Engineer: The target is a BrnT family toxin from Pseudomonadota: MDYEFDLSKDESNLDKHGLSLAEAEGFEWEAAVVREDTRKQYAEQRFEATGYIGERLHVMVYCLRPDAVRVISLRKANTREVKRYAET

The starting nanobody, numbered sequentially, is: EVKLVESGGGLVQPGGSLRLSCAASGFPIELYRFGWYRQTPGKQRDLVADIDNSRNINYGDSVKGRFTISRDNTKNTVYLQMNSLKPEDTAVYYCAAKPLGGLEYEYWGQGTQVTVSS

This is the structural model for those sequences.
């Protein structure tokens, strides 16, 4: 599985969340909880996955490409999201 | 592009077994949920089984205990083991895929015929 992202999105994510989008490569999909992101009318489907990178729960927003995951944002999960994940 | 190819259909006697395969290409299959659906002429497609990467599985009521869905991510393949086949299982079987978290199946194979007859 390949990961891709825009450099501008990576810079914005680093500024907002202190994380490079390149860290998405450590995301553990087997235990991830995924939902479609329908908060806006996007030009292409977006998804929100909650899952671990190492010992910490993260939230990733992404689009699917034929051979890759296009990462849009990556951040640590907040307390409410951690509780919700534990109840699943 | 995403492509699904079914194989393993055929003619089998009642009580027999078949194993269907769905070869997936053109996307990372661990981010998709896969389903097997079946259809007889003049009817809607019915869910037979589906499976995601976390091994959450659903079966249609009429196939529980007889059919087993599984996936092998290293081979990009999803399987349907069909045991104790009945004439009522005669249908075209379709493999389908949707993204994890997606609402509807977006990709469909061409289908493979299964015929259960004496």
């Amino acid at each position: 599985m390949d990961y891709e992202f825009d450099l501008s999105k990576d810079e914005s994510n680093l500024d907002k969340h202190g994380l490079s989008l390149a860290e998405a490569e450590g995301f553990e999909w087997e235990a991830a909880v995924v939902r479609e992101d329908t908060r806006k009318q996007y030009a292409e489907q977006r998804f929100e996955a909650t899952g671990y990178i190492g010992e910490r729960l993260h939230v990733m927003v992404y689009c699917l490409r034929p051979d890759a995951v296009r990462v849009i944002s990556l951040r640590k999960a907040n307390t409410r999201e951690v509780k919700r994940y534990a109840e699943t | 592009e995403v492509k699904l190819v079914e194989s393993g259909g055929g003619l089998v006697q009642p009580g027999g077994s078949l194993r269907l395969s769905c070869a997936a290409s053109g996307f990372p299959i661990e981010l998709y949920r896969f389903g097997w659906y079946r259809q007889t002429p003049g009817k809607q497609r019915d869910l037979v089984a589906d499976i995601d990467n976390s091994r959450n599985i659903n079966y249609g009521d009429s196939v529980k205990g007889r059919f087993t869905i599984s996936r092998d991510n290293t081979k990009n393949t999803v399987y349907l083991q069909m045991n104790s086949l009945k004439p009522e299982d005669t249908a075209v079987y379709y493999c389908a895929a949707k993204p994890l978290g997606g609402l509807e199946y977006e990709y469909w194979g061409q289908g493979t015929q299964v015929t259960v007859s004496s």

Analyst: All structures and binding changes here are computed, not measured, and reflect how a structure prediction model rates each variant's interface.

Engineer: The first round is E30I in the binder's CDR1, where the glutamate rests against target M1. What happens?

Analyst: It is strongly disfavored by the calculation. The variant cannot be placed reliably on the target, so contacts offer no explanation.

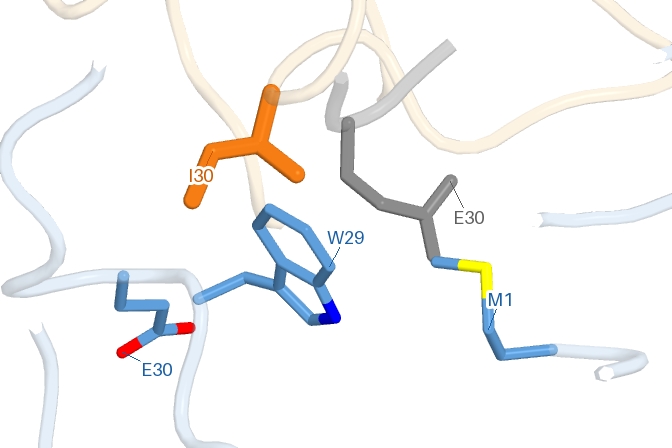
Binder E30I is shown near target M1, W29 and E30, with the old side chain gray, the new one orange and target residues blue. Throughout, dashed lines are the polar contacts of just the one model drawn; the text follows the consensus of the predictions, so the two can differ.

Engineer: What about Y32R, replacing a CDR1 tyrosine that lies against target L64?

Analyst: It is expected to be a much weaker binder, with no dependable pose. A charged group probably suits that leucine poorly.

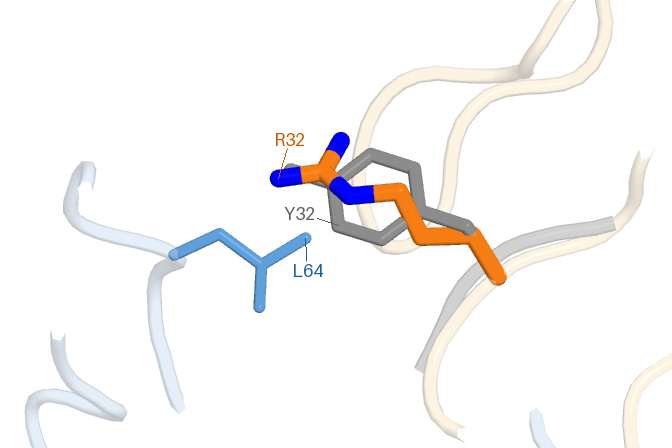
Binder Y32R is overlaid on the earlier pose beside target L64.

Engineer: In CDR2, S54 hydrogen-bonds to the backbone of target E30. How does S54R fare?

Analyst: It is predicted to boost binding greatly and becomes the parent sequence. The arginine bonds to the backbone of target A31 and packs against A31 and V33, suggesting that its long aliphatic stem covers surface serine cannot reach. Binder E30 also gains contact with target W29, and binder N53 bonds to the backbone of target A32.

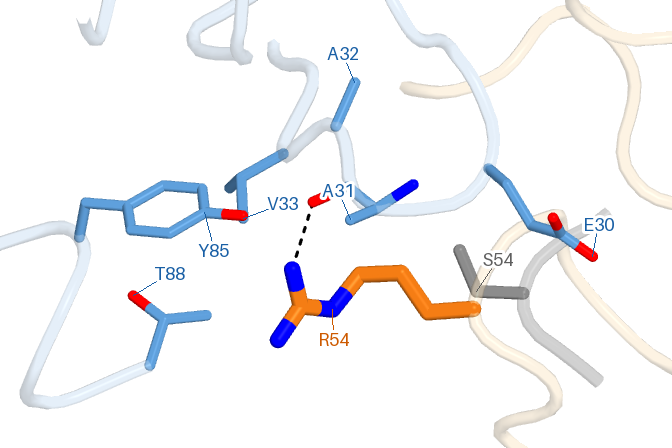
Binder S54R appears with target E30, A31, A32 and V33.

Engineer: And L100M, where the CDR3 leucine touches target V34?

Analyst: It underperforms badly in silico. Methionine still touches V34, so the contacts leave the drop unexplained.

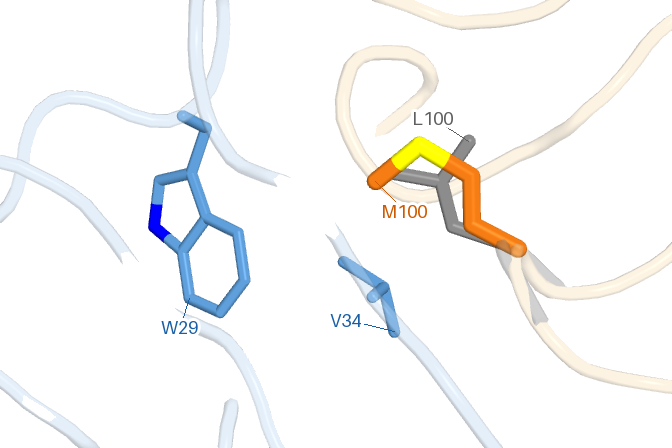
Binder L100M is drawn with target W29 and V34.

Engineer: N53 in CDR2 hydrogen-bonds to the target backbone at W29 and A32. What does N53L do?

Analyst: It is predicted to diminish binding sharply. Leucine packs against target W29 and E30, but its side chain cannot form hydrogen bonds, which is the likely cost. Despite new bonds elsewhere, the binder also loses several contacts, including R55's salt bridge to target E30.

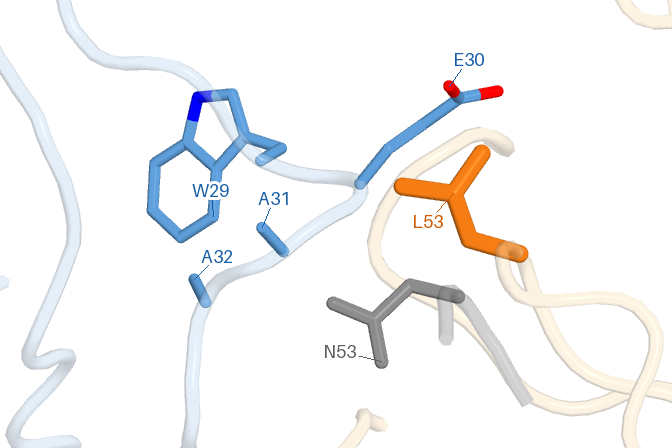
Binder N53L sits beside target W29 through A32.

Engineer: Next, L100T with G101N? In CDR3, the leucine meets target V34, while the glycine only grazes V34, R35, E36 and F47.

Analyst: The calculation strongly disfavors the pair and finds no reliable pose. Reduced hydrophobic packing or crowding at the glycine could be responsible.

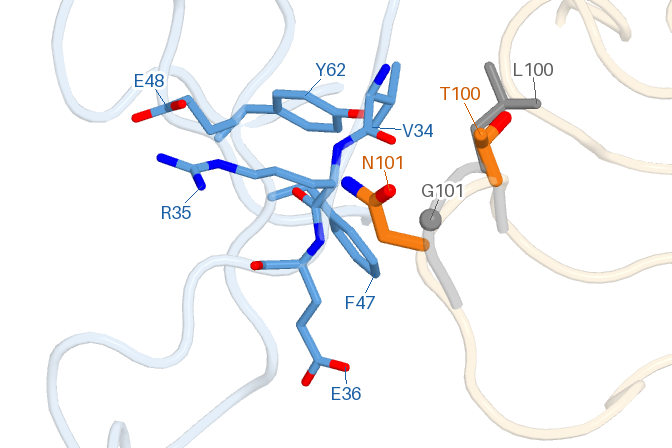
Binder L100T and G101N are overlaid on the earlier pose near target V34, R35, E36 and F47.

Engineer: How about E30I with R55A? Binder E30 touches target M1 and W29, and R55 in CDR2 forms a salt bridge with target E30.

Analyst: This variant outperforms in silico and becomes the parent sequence. Binder I30 packs against target W29 and E30, A55 has no lasting contact, and binder F27's backbone bonds to target D67. Isoleucine plausibly suits the tryptophan's nonpolar ring. Yet E30I alone fared badly in the starting design, so any benefit seems to depend on R54, A55 or both.

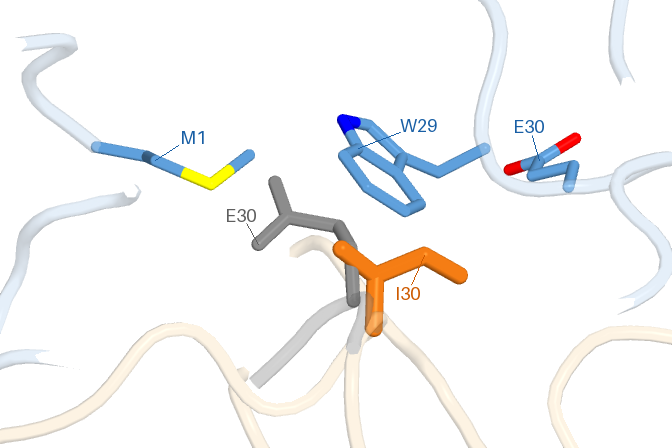
Binder E30I appears with target M1, W29 and E30.

Engineer: Does L103S matter, at a CDR3 position without persistent target contact?

Analyst: Predicted binding is essentially unchanged, and the parent sequence stays. Serine makes no lasting contact either, probably explaining the tolerance, though binder F27's bond to target D67 disappears.

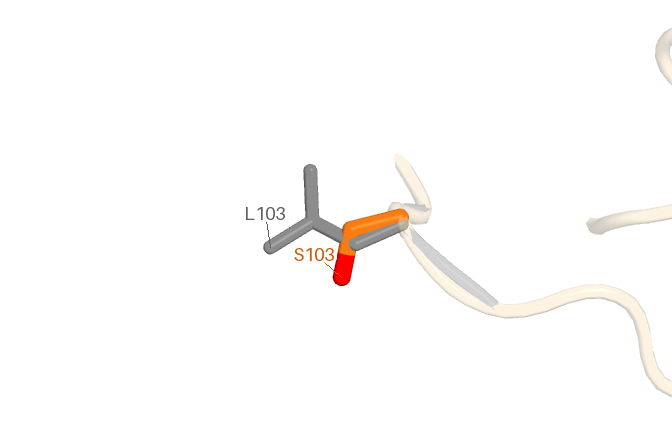
Binder L103S is shown with no target residue close enough to draw.

Engineer: This round pairs G26Y and I30N in CDR1. The glycine brushes target P66 and D67, and the isoleucine packs against target W29 and E30. What follows?

Analyst: A far weaker binder is expected. Both new residues only skim those same neighbors, and the bond to target D67 is lost. Poorer packing on the tryptophan is a plausible cause, but neither substitution is isolated.

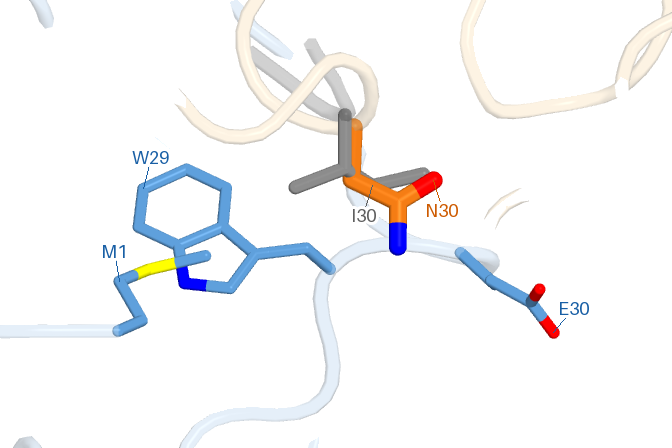
Binder I30N is drawn near target M1, W29 and E30.

Engineer: What of I30M with N53I? Binder I30 lies on target W29 and E30, while N53 bonds to the backbone of target W29 and A32.

Analyst: They are heavily disfavored by the calculation, with no trustworthy placement. Like leucine, isoleucine cannot supply N53's hydrogen bonds, although the methionine may also contribute.

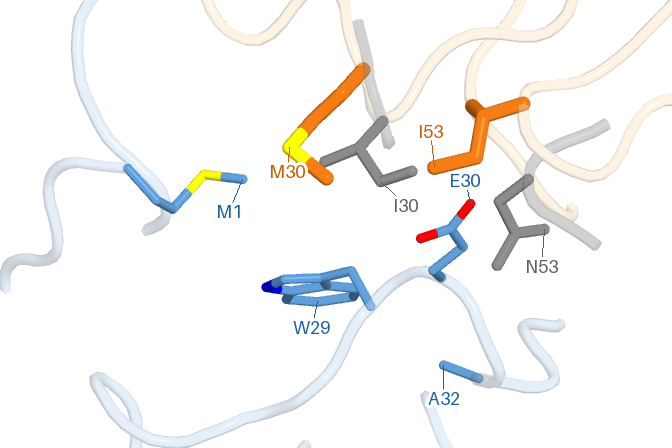
Binder I30M and N53I appear with target M1, W29, E30 and A32.

Engineer: And N53Y with G102H, changing that backbone-bonding asparagine and a CDR3 glycine that grazes target F47?

Analyst: Together they are predicted to diminish binding greatly. No clear pose emerges. Tyrosine may be too long to reproduce the asparagine's bonds, but its effect cannot be separated from the histidine's.

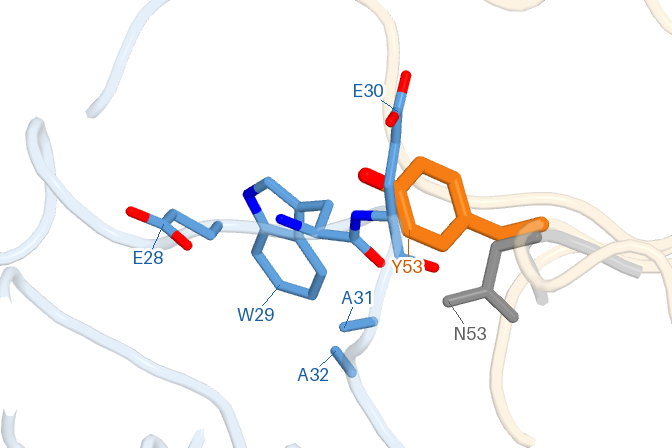
Binder N53Y is overlaid on the earlier pose beside target E28 through A32.

Engineer: How do Y32V and R54I fare? Binder Y32 touches target L64, and R54 bonds to target A31's backbone while covering A31 and V33.

Analyst: They underperform by a wide margin in silico, and the pose is uncertain. Both replacements are shorter and branch near the backbone, so either may fall short of its partners.

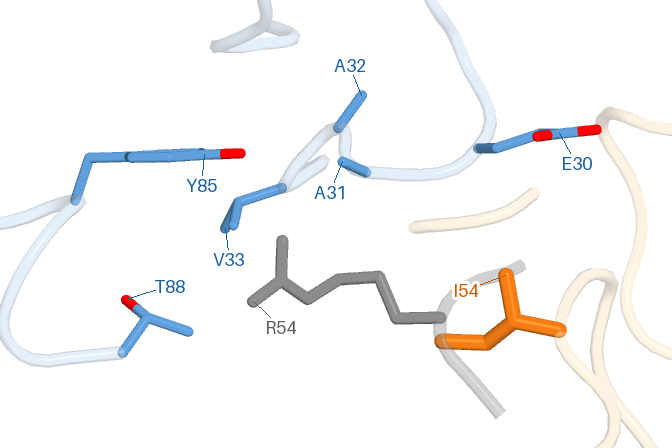
Binder R54I is shown with target E30 through V33.

Engineer: What about Y32S with E106Q? The tyrosine rests on target L64, and the CDR3 glutamate just reaches target Q45.

Analyst: This is expected to be a much weaker binder, again without a reliable pose. Losing the aromatic ring is the likelier cause, though E106Q could share the blame.

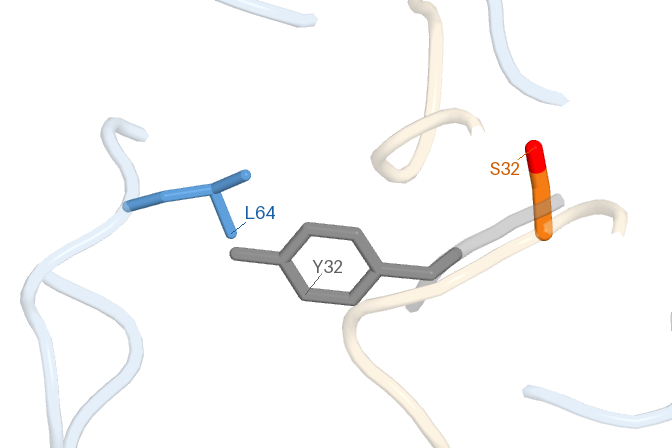
Binder Y32S appears beside target L64.

Engineer: L31 in CDR1 nestles among target M1, W29, L64 and V69, and binder L100 meets target V34. What do L31F and L100V do?

Analyst: The calculation strongly disfavors them. Both positions keep their partners, while the bond to target D67 goes and binder G101 gains a backbone bond to target E36. These contacts do not explain so large a drop.

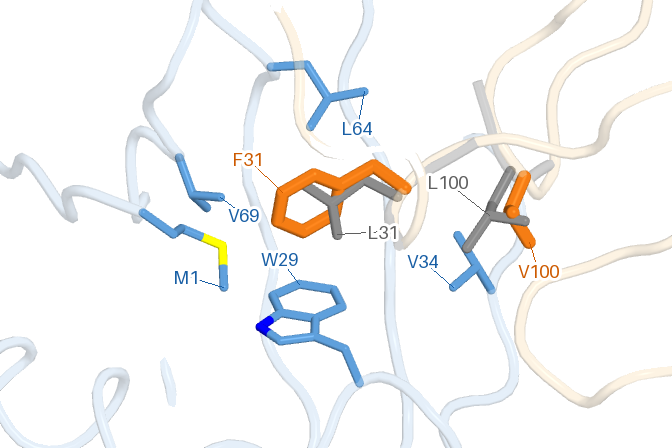
Binder L31F and L100V are drawn with target M1, W29, V34, L64 and V69.

Engineer: And F34M, at a CDR1 position without persistent target contact?

Analyst: It is favored by the calculation and becomes the parent sequence. Methionine makes no lasting contact either, and the bond to target D67 is lost, so contacts do not explain the gain. It may alter the packing beneath the binder's loops.

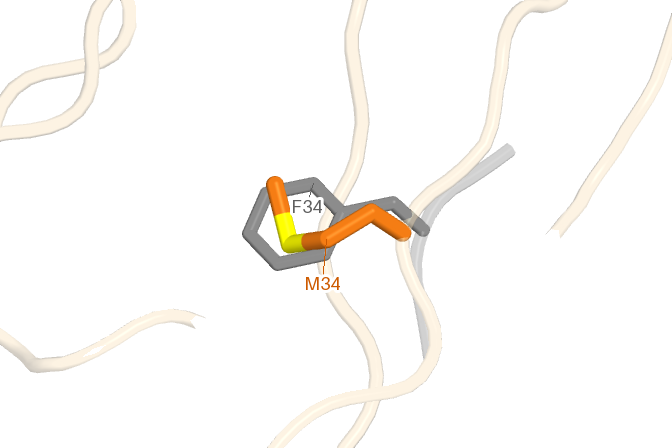
Binder F34M is shown with no target residue close enough to draw.

Engineer: Binder Y32 touches target L64, and G101 now shares a backbone-to-backbone hydrogen bond with target E36. What happens with Y32L and G101H?

Analyst: They are predicted to diminish binding steeply. Histidine packs against target V34 and R35 without the backbone bond. Binder positions 31 and 32 both lose target L64, although binder F27 picks it up. Either disruption could matter.

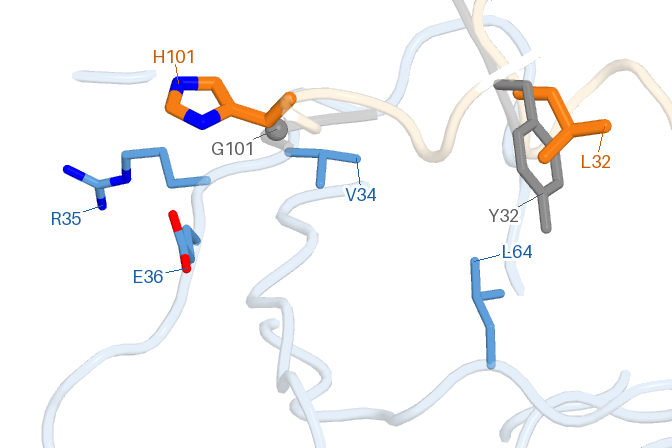
Binder Y32L and G101H appear with target V34, R35, E36 and L64.

Engineer: How about Y32A with Y107F? Binder Y32 lies against target L64, and Y107 in CDR3 brushes target P66.

Analyst: The pair underperforms in silico. Neither new residue holds a contact, and binder L31 loses target L64 while gaining V69. L31 also lost L64 in the Y32L variant, so Y32 may help position its neighbor.

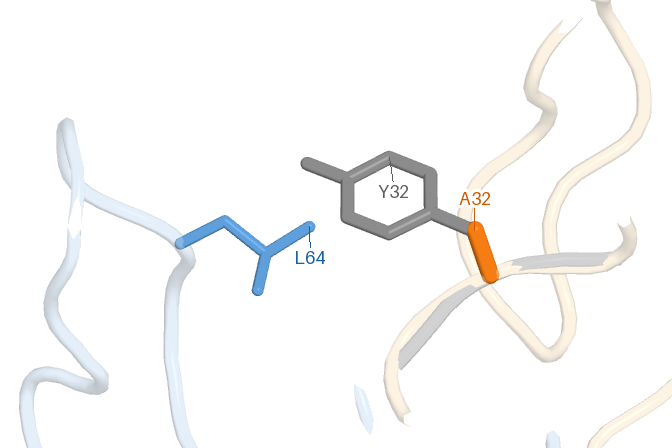
Binder Y32A is drawn beside target L64.

Engineer: And G101Y alone, replacing the glycine whose backbone bonds to target E36?

Analyst: A far weaker binder is expected. Tyrosine packs against target V34, R35 and E36, but the backbone bond disappears. Having no side chain probably lets glycine bring the loop close to this strand.

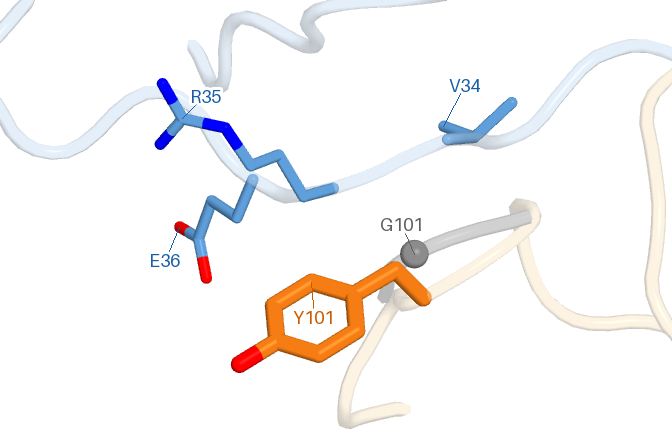
Binder G101Y is shown with target V34, R35 and E36.

Engineer: Which design ranks highest overall?

Analyst: The one carrying E30I, F34M, S54R and R55A, which is expected to be a much stronger binder than the start and has a confidently predicted interface: EVKLVESGGGLVQPGGSLRLSCAASGFPIILYRMGWYRQTPGKQRDLVADIDNRANINYGDSVKGRFTISRDNTKNTVYLQMNSLKPEDTAVYYCAAKPLGGLEYEYWGQGTQVTVSS

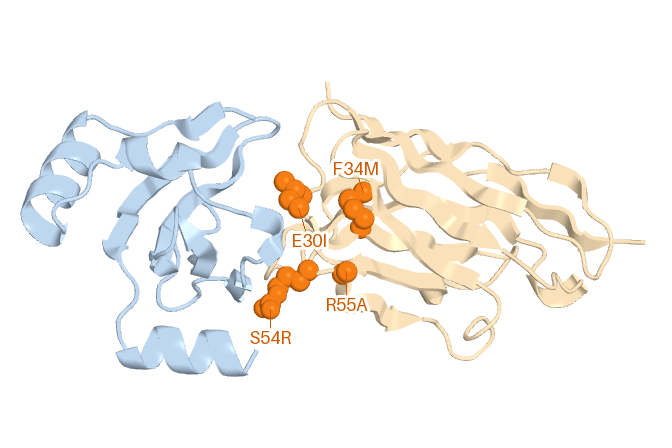
The whole final complex shows the target in pale blue, the binder in pale orange and side chains differing from the start as orange spheres.

Engineer: So what does this target want from a binder?

Analyst: The predictions favor hydrophobic packing combined with hydrogen bonds to the target's backbone. In CDR1, nonpolar P28, I30 and L31 and aromatic Y32 cover target M1, W29 and L64, with I30 favored only alongside R54 and A55. In CDR2, compact, polar N53 bonds to the backbone of target W29 and A32, while long R54 reaches target A31 and V33. In CDR3, P99 meets target F47 and L64, L100 covers target V34, and G101 pairs with target E36's backbone. Methionine is preferred to phenylalanine at binder position 34, apparently indirectly.

The calculations argue against bulk at binder position 101, hydrophobic replacements for N53, and exchanging Y32 or L100, even for another nonpolar residue. Replacing I30, L31 or R54 also looks unfavorable, though that evidence comes only from paired substitutions.